The binder covers a stretch of β-sheet and its neighboring loops on a DUF3124 domain-containing protein from Cyanophyceae. This surface offers an exposed strand edge, a patch of nonpolar side chains and several arginines along the rim. The effects described here, structures and outcomes alike, are computed predictions that have not been verified by experiment.

Target: MPSLRPIWLCGLLLTTSVGFLSLDGSPAIARRREAPKVVRVTDVQLQSENIAGVWYHRLTGRVRNETATPARNVQIYYEIYDPTSQRLLEAGSTQLRNRVINSEGEAEFLVIPNTGGHVKITLVEWLSGDREYRSFQQMQEFPQ

Starting binder: KSLRVYDHEFFEFDGQYYARFDNYLREDNGEELPVTITVPIDADDDVSDEEIIRRGRRAMRRVARRLLSR

A model of the two together, with the target as the first chain:
């Protein structure tokens, strides 16, 4: 666990080039991001409208490929819950229109669910590069 | 638990075409959970309707598998 002390702060400035060559167990000196590099969903919105007495719903969101490789055939899974009872009202999935999202690329998606409520993105799946299957259990709720 | 599969519909929204599958997962207690699958249809893709249907059915099975494992 922790034994690497300095972690960080000052003394390691003197070993700038050594850090480069000492990758084999050398101490890490920079603050690291702990977040995984994945294909991630953001900006999820569920809009509901009543038109001529009929409710319809539009679920939109944005996807970013945070990985270093192209992401192919991205598929997004979601669940819609009743905000009061927390009962699961609907499950579903959508495939992105974009067949490939390059590294650091973004895309949007649209779903037309049967119900409104609080949306949770549960899983994102993709092929990394040529054929490597990858997934990320995002498990993130998005308020309306 | 079993997946009850209904047919699909093709529709256009905001200049984009989609296939939408409206299905239900029947739970052991007799309740039905709506399962909605949306597959975009890219006008620039030479993808047959049959392939679109296959993609939709595969996605429906995957959703059911996730729910059945809970």
């Amino acid at each position: 666990m922790p034994s690497l002390r300095p972690i960080w702060l000052c003394g390691l400035l003197l070993t700038t080039s050594v850090g480069f060559l000492s990758l084999d167990g050398s101490p890490a000196i920079a603050r690291r991001r702990e977040a995984p590099k994945v294909v991630r969903v953001t900006d999820v919105q569920l809009q509901s409208e009543n038109i001529a007495g009929v409710w319809y719903h539009r679920l939109t969101g944005r996807v970013r490929n945070e990985t270093a490789t192209p992401a192919r055939n991205v598929q997004i899974y979601y669940e819609i819950y009743d905000p009061t009872s927390q009962r699961l009202l609907e499950a579903g999935s959508t495939q992105l229109r974009n067949r490939v999202i390059n590294s650091e690329g973004e895309a949007e998606f649209l779903v037309i669910p049967n119900t409104g409520g609080h949306v949770k993105i549960t899983l994102v799946e993709w092929l990394s590069g040529d054929r490597e299957y990858r997934s990320f259990q995002q498990m993130q709720e998005f308020p309306q | 638990k079993s997946l009850r599969v209904y047919d699909h519909e093709f529709f256009e929204f905001d200049g984009q075409y989609y296939a939408r599958f409206d299905n239900y997962l029947r739970e052991d207690n007799g309740e039905e959970l709506p399962v909605t699958i949306t597959v975009p249809i890219d006008a620039d893709d030479d993808v047959s309707d049959e392939e679109i249907i296959r993609r939709g059915r595969r996605a429906m099975r995957r959703v059911a598998r996730r729910l059945l494992s809970r």

The binder has three strands and a helix. Its third strand pairs with the target's edge at A91, S93 and Q95, its first two strands reach L110 and I112, and its helix lies over Y77 and L123. Each candidate is made from, and compared with, the incumbent, the best design so far.

## Candidate 1: F13H + V35F + R66Y

F13H + V35F + R66Y is predicted to weaken binding sharply. On the first strand, H13 keeps its neighbors, the target's R58 and L110, and adds a hydrogen bond to R58. F35 presses more fully against the target's A91, and Y66 rests on L123 as the arginine did. Elsewhere, the binder's E31 loses its salt bridge to R87, and its L33 leaves L89 and E90. That end of the third strand may be loosened, but no single mutation can be blamed. The starting design stays.

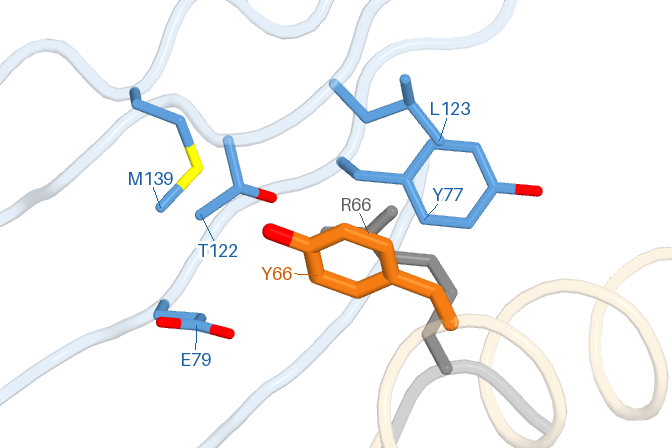
R66Y near the target's Y77, E79, T122, L123 and M139, with the old side chain gray, the new one orange and target residues blue. Here and below, any dashes link polar atoms that lie close in one sampled model; the discussion ignores those that don't recur across predictions.

## Candidate 2: L33D

With L33D, predicted affinity increases greatly. This third-strand residue trades the target's L88, L89 and E90 for R87, and the binder's P34 gains a backbone hydrogen bond to that arginine. The whole binder settles differently, with its T36 now paired to L89 and A91 instead of A91 and S93. Aspartate suits a positive neighbor, but no salt bridge appears, so the gain may owe more to the new placement than to charge. This becomes the incumbent.

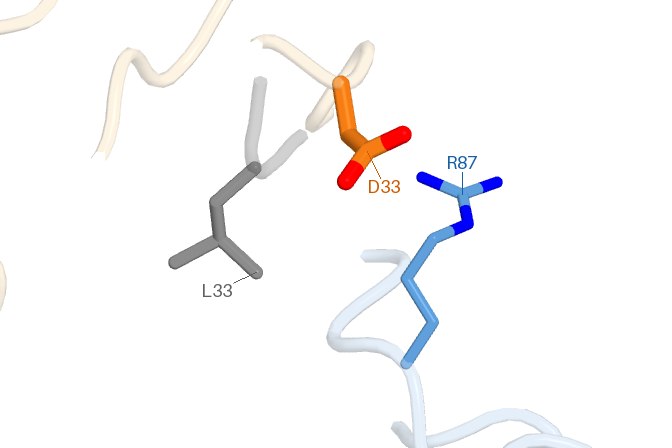
L33D beside the target's R87, with the old binder laid onto the new pose.

## Candidate 3: Y17I

Y17I leaves predicted affinity about the same. Neither side chain at this second-strand position makes lasting contact with the target. A salt bridge from the binder's R66 to E125 disappears at no evident cost, and the incumbent stands.

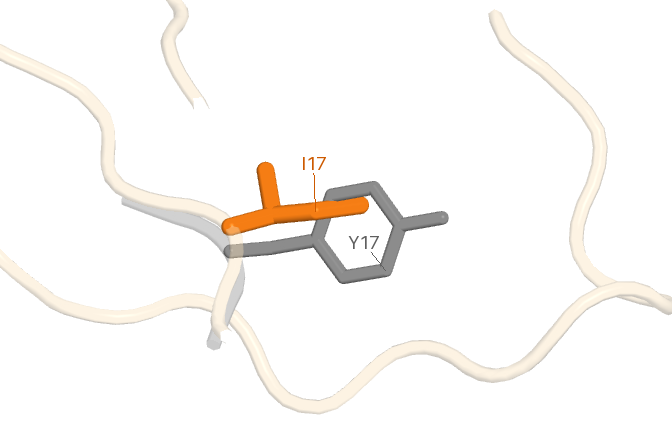
Y17I, with no target residue close enough to draw.

## Candidate 4: Y18F

Y18F is expected to bind about as well as the incumbent. The tyrosine only grazes the target's L110 and V111, while phenylalanine sits more snugly against V111. The hydroxyl seems dispensable here, but removing it brings no advantage, so Y18 stays.

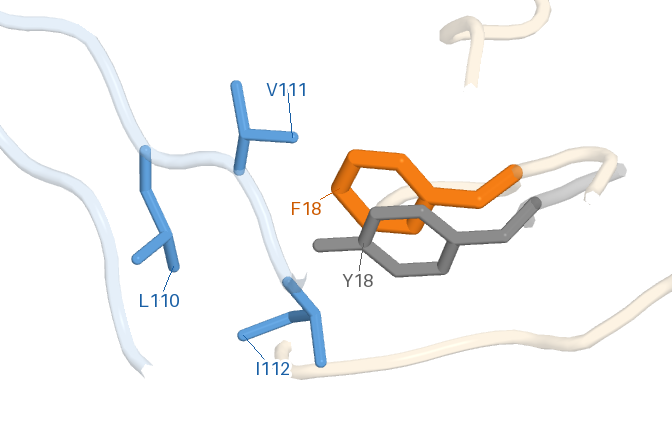
Y18F with the target's L110, V111 and I112.

## Candidate 5: V35L

Predicted binding holds steady with V35L. The longer side chain extends from the target's L88 to L89 and E90, while the binder's P34 and L67 lose their hold on R87 and L88, respectively. These changes may cancel, and valine is kept.

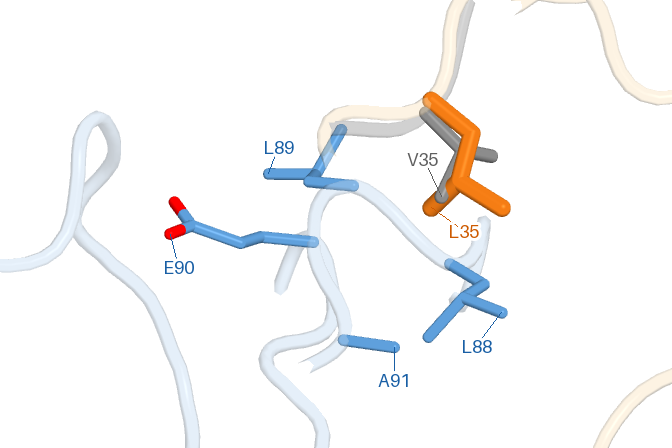
V35L near the target's L88, L89, E90 and A91, with the old binder laid onto the new pose.

## Candidate 6: D33E

D33E makes no real difference to predicted affinity. Glutamate reaches far enough to form a salt bridge with the target's R87, though the binder's P34 no longer leans on that residue. Exposed ion pairs often gain little because water competes for both charges. D33 remains.

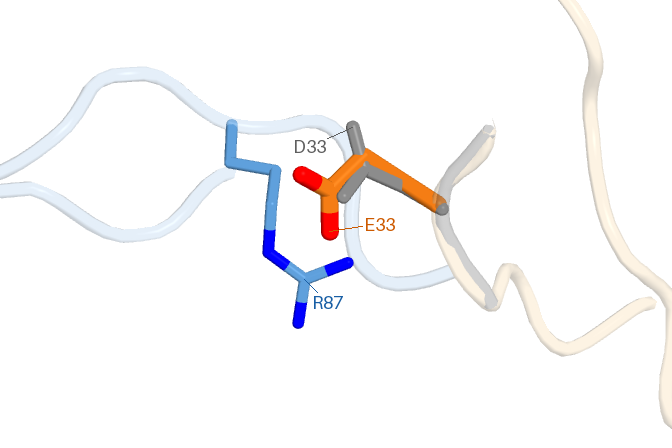
D33E next to the target's R87.

## Candidate 7: R62Q

R62Q is predicted to leave binding essentially unchanged. In the incumbent, this helix arginine merely brushes the target's Q75 and Y77, and glutamine does likewise. Its charge appears unimportant in this placement, and the mutation is set aside.

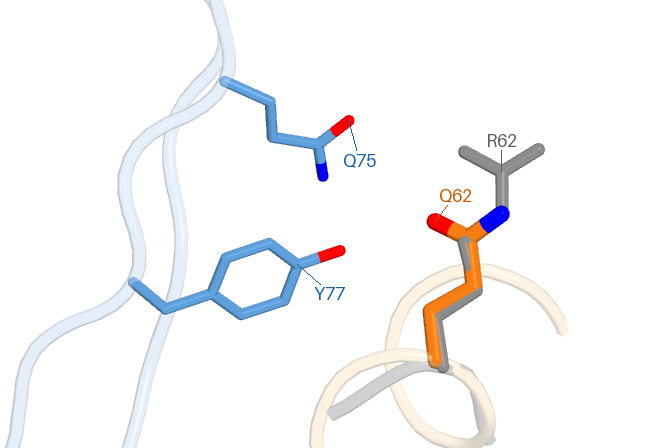
R62Q near the target's Q75 and Y77, with the old binder laid onto the new pose.

## Candidate 8: T36Y

T36Y is expected to be neither a stronger nor a weaker binder. Both residues make backbone hydrogen bonds with the target's L89 and A91 and touch E90. The ring also reaches N114 and T115, to no net benefit. Backbone pairing is probably this position's main job, and threonine stays.

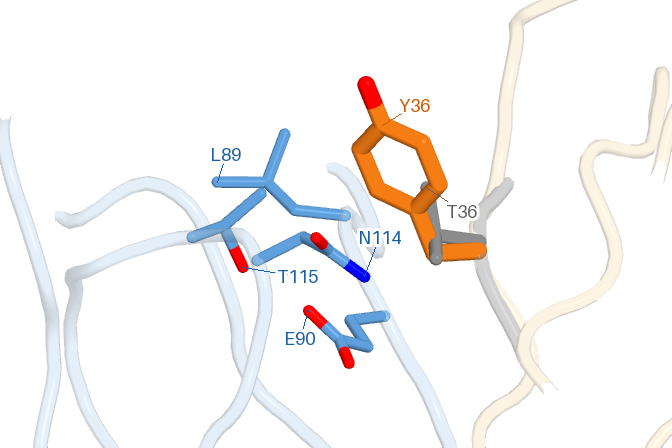
T36Y with the target's L89, E90, N114 and T115.

## Candidate 9: P40K

P40K is predicted to strengthen binding. Proline lies against the target's S93 and T94, but has no backbone NH to donate to a neighboring strand. Lysine pairs backbone to backbone with S93, and also hydrogen-bonds to T94 and the backbone of L110. Elsewhere, the binder's Y18 gains a hydrogen bond to the backbone of I112, and its Q16 meets R97.

The likely explanation is that removing proline lets the shared sheet run further, with the long polar side chain perhaps helping too. This is the new incumbent, carrying L33D + P40K.

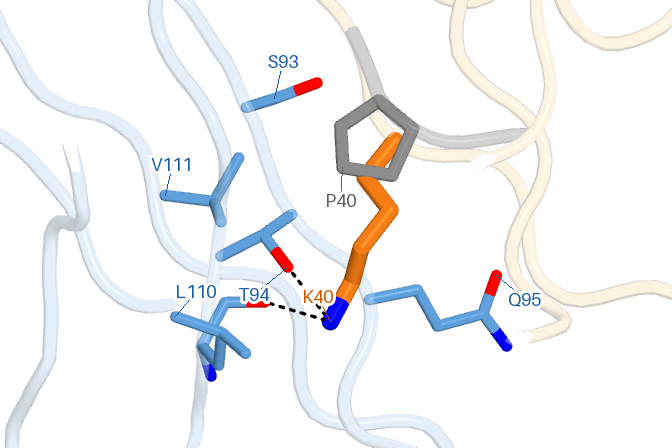
P40K among the target's S93, T94, Q95, L110 and V111.

## Candidate 10: L25M

L25M has little effect on predicted affinity. From the second strand, leucine and methionine each just skim the target's L88, so the swap changes little at the interface. It is not carried forward.

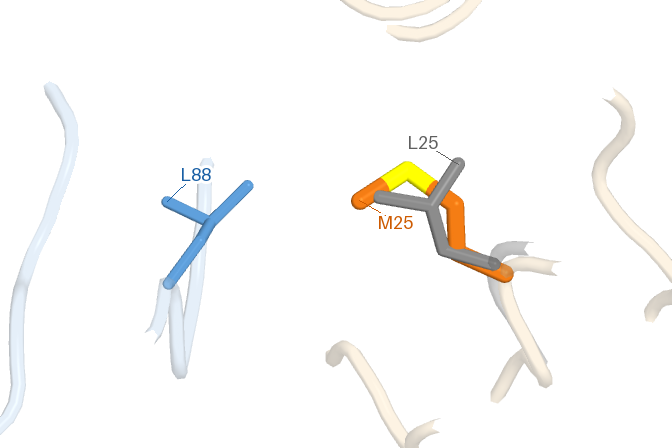
L25M near the target's L88.

## Candidate 11: F13Y

With F13Y, expected binding stays level. Either ring rests on the target's I112, and the added hydroxyl finds no steady partner there. The incumbent keeps F13.

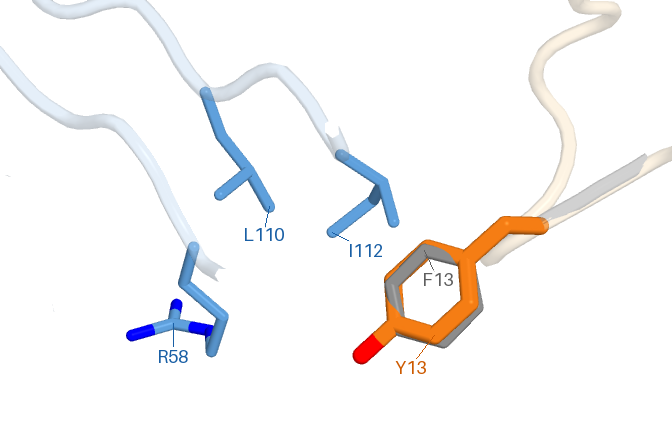
F13Y with the target's R58, L110 and I112.

## Candidate 12: D33L

D33L, which restores the original leucine, leaves predicted affinity about where it is. Leucine now lies against the target's R87, just as aspartate does, rather than returning to its starting neighbors. With P40K present, the placement evidently holds without a negative charge here, which argues against a simple electrostatic account of the earlier gain. D33 is retained.

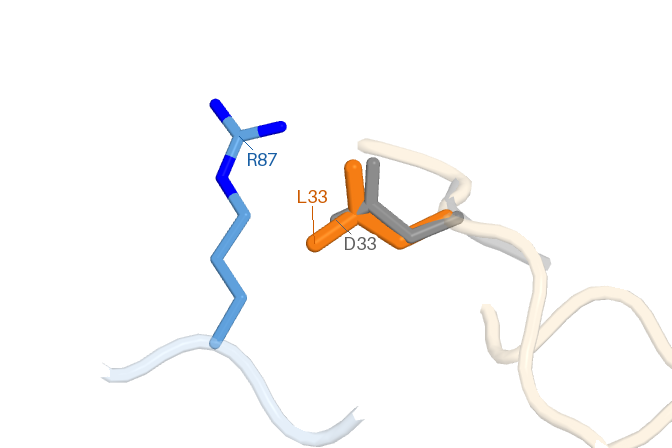
D33L beside the target's R87.

## Candidate 13: A59V

A59V is expected to match the incumbent. This helix alanine is in faint contact with the target's S93, and valine adds only a light touch on Q75. New hydrogen bonds from the binder's R20 and T36 to N114 bring no overall gain, so alanine stays.

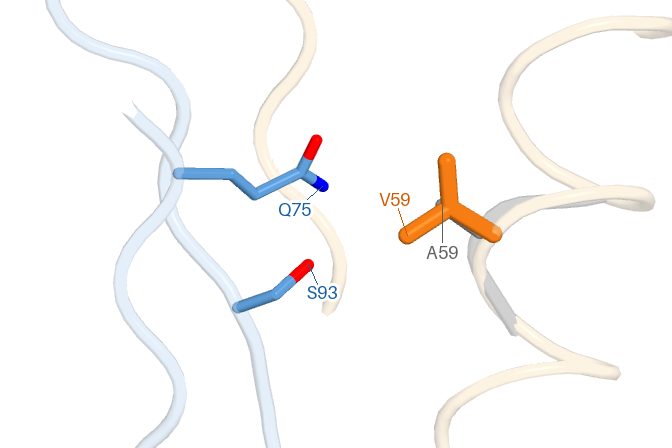
A59V near the target's Q75 and S93, with the old binder laid onto the new pose.

## Candidate 14: Q16L

Predicted affinity decreases with Q16L. Both side chains lie against the target's R97 from the second strand, so the contacts alone do not explain the drop. A polar amide may suit this charged neighbor better than a purely nonpolar group does. Q16 is kept.

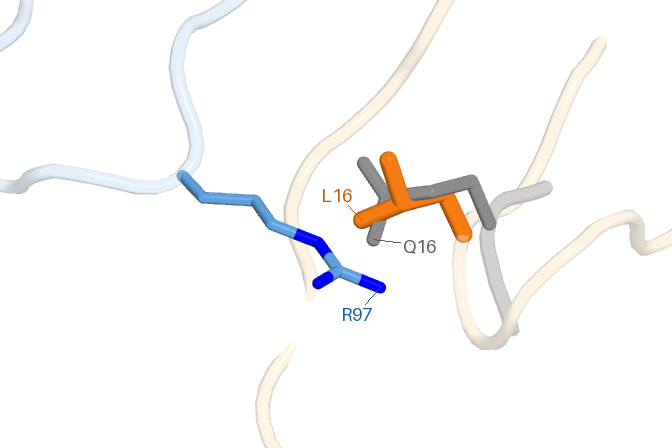
Q16L against the target's R97.

## Candidate 15: A19G + D22F + V47E

A19G + D22F + V47E is expected to be a stronger binder. Position 19, on the second strand, and position 47, in a loop, have no lasting target contact before or after. F22 grazes the target's N114, where D22 had no steady partner.

The new hydrogen bonds arise elsewhere, from the binder's R20 to the backbone of I112 and P113, and from its K40 to the backbone of Q95. The mutations may help indirectly by adjusting how the sheet sits, but their contributions cannot be separated. All three join the incumbent.

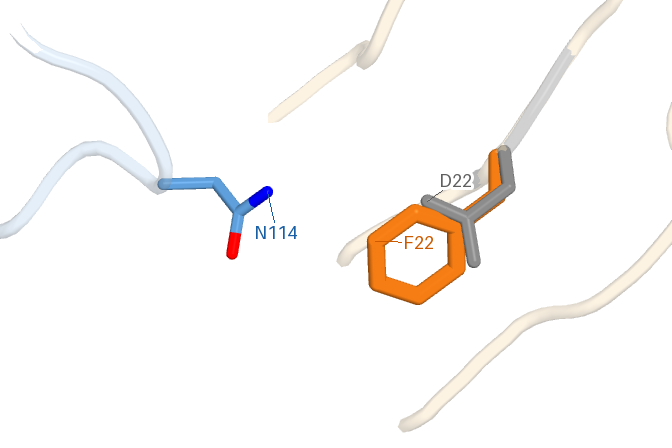
D22F near the target's N114.

## Candidate 16: R55L

R55L is predicted to bind much as the incumbent does. The helix arginine's hydrogen bond to the target's Q95 is lost, and leucine makes no steady contact in its place. Hydrogen bonds from the binder's K40 to Q95 and D42 to R99 also go, suggesting that these are not essential. R55 stays.

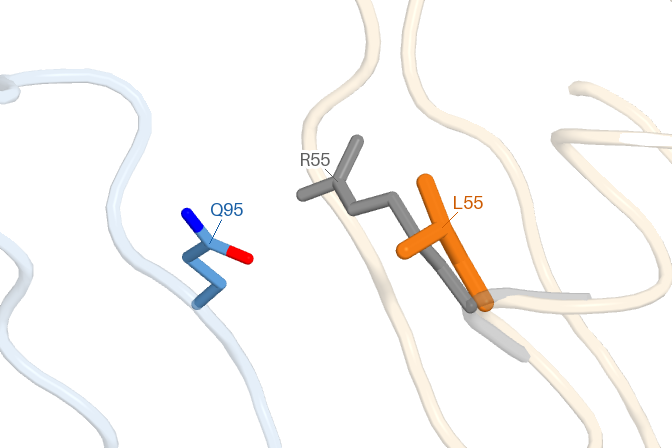
R55L near the target's Q95.

## Candidate 17: F13W

F13W produces no appreciable change in predicted affinity. The larger ring spans the target's L110 as well as I112, but phenylalanine apparently covers enough of this nonpolar patch. The incumbent is unchanged.

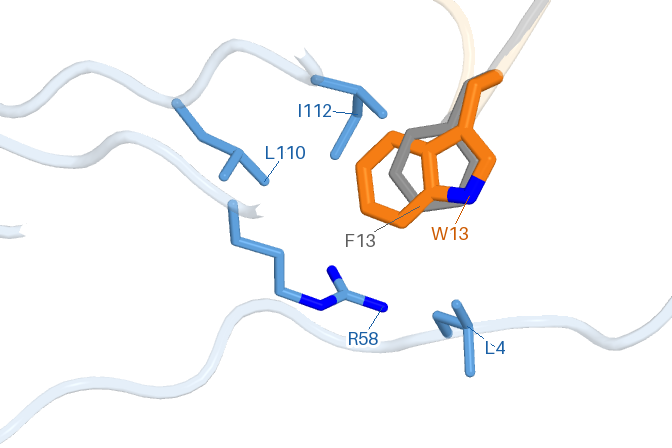
F13W with the target's L4, R58, L110 and I112.

## What the target wants

The best design overall is candidate 15, which carries A19G + D22F + L33D + P40K + V47E and is predicted to bind far more strongly than the starting design.

Final binder: KSLRVYDHEFFEFDGQYYGRFFNYLREDNGEEDPVTITVKIDADDDESDEEIIRRGRRAMRRVARRLLSR

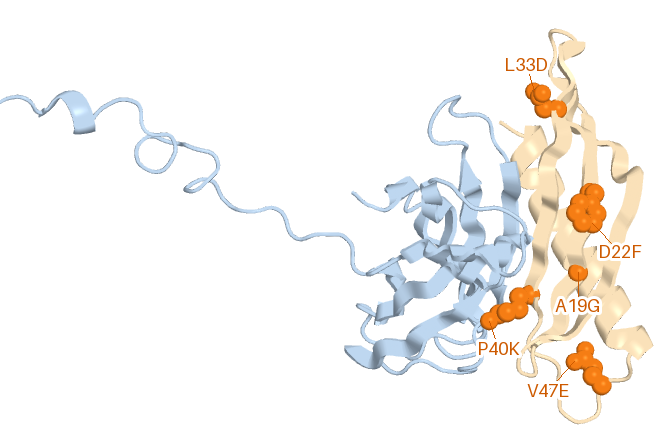
The final complex, with the target pale blue, the binder pale orange and side chains that differ from the start as orange spheres.

The predictions favor a binder that extends the target's sheet. Binder positions 36, 38 and 40 pair with the edge from L89 to Q95, and lysine does better than proline at 40. Position 33 accepts aspartate, glutamate or leucine once it is seated against the target's R87.

Around that strand, the modelled interface uses an aromatic ring at binder position 13 against I112, another at 18 near V111, and R20 to reach the backbone of I112 and P113. Nonpolar binder residues V35, V63 and L67 cover the target's L88, A91 and Y77 between them. At the rim, the binder's D14, D42 and D44 meet R97 and R99, and its R70 meets E79, though these pairs are not tested individually.

The predictions argue against proline at 40, leucine in place of the polar Q16 and, at least in the starting design, F13H + V35F + R66Y together. They give little reward for simply enlarging side chains that already reach the target.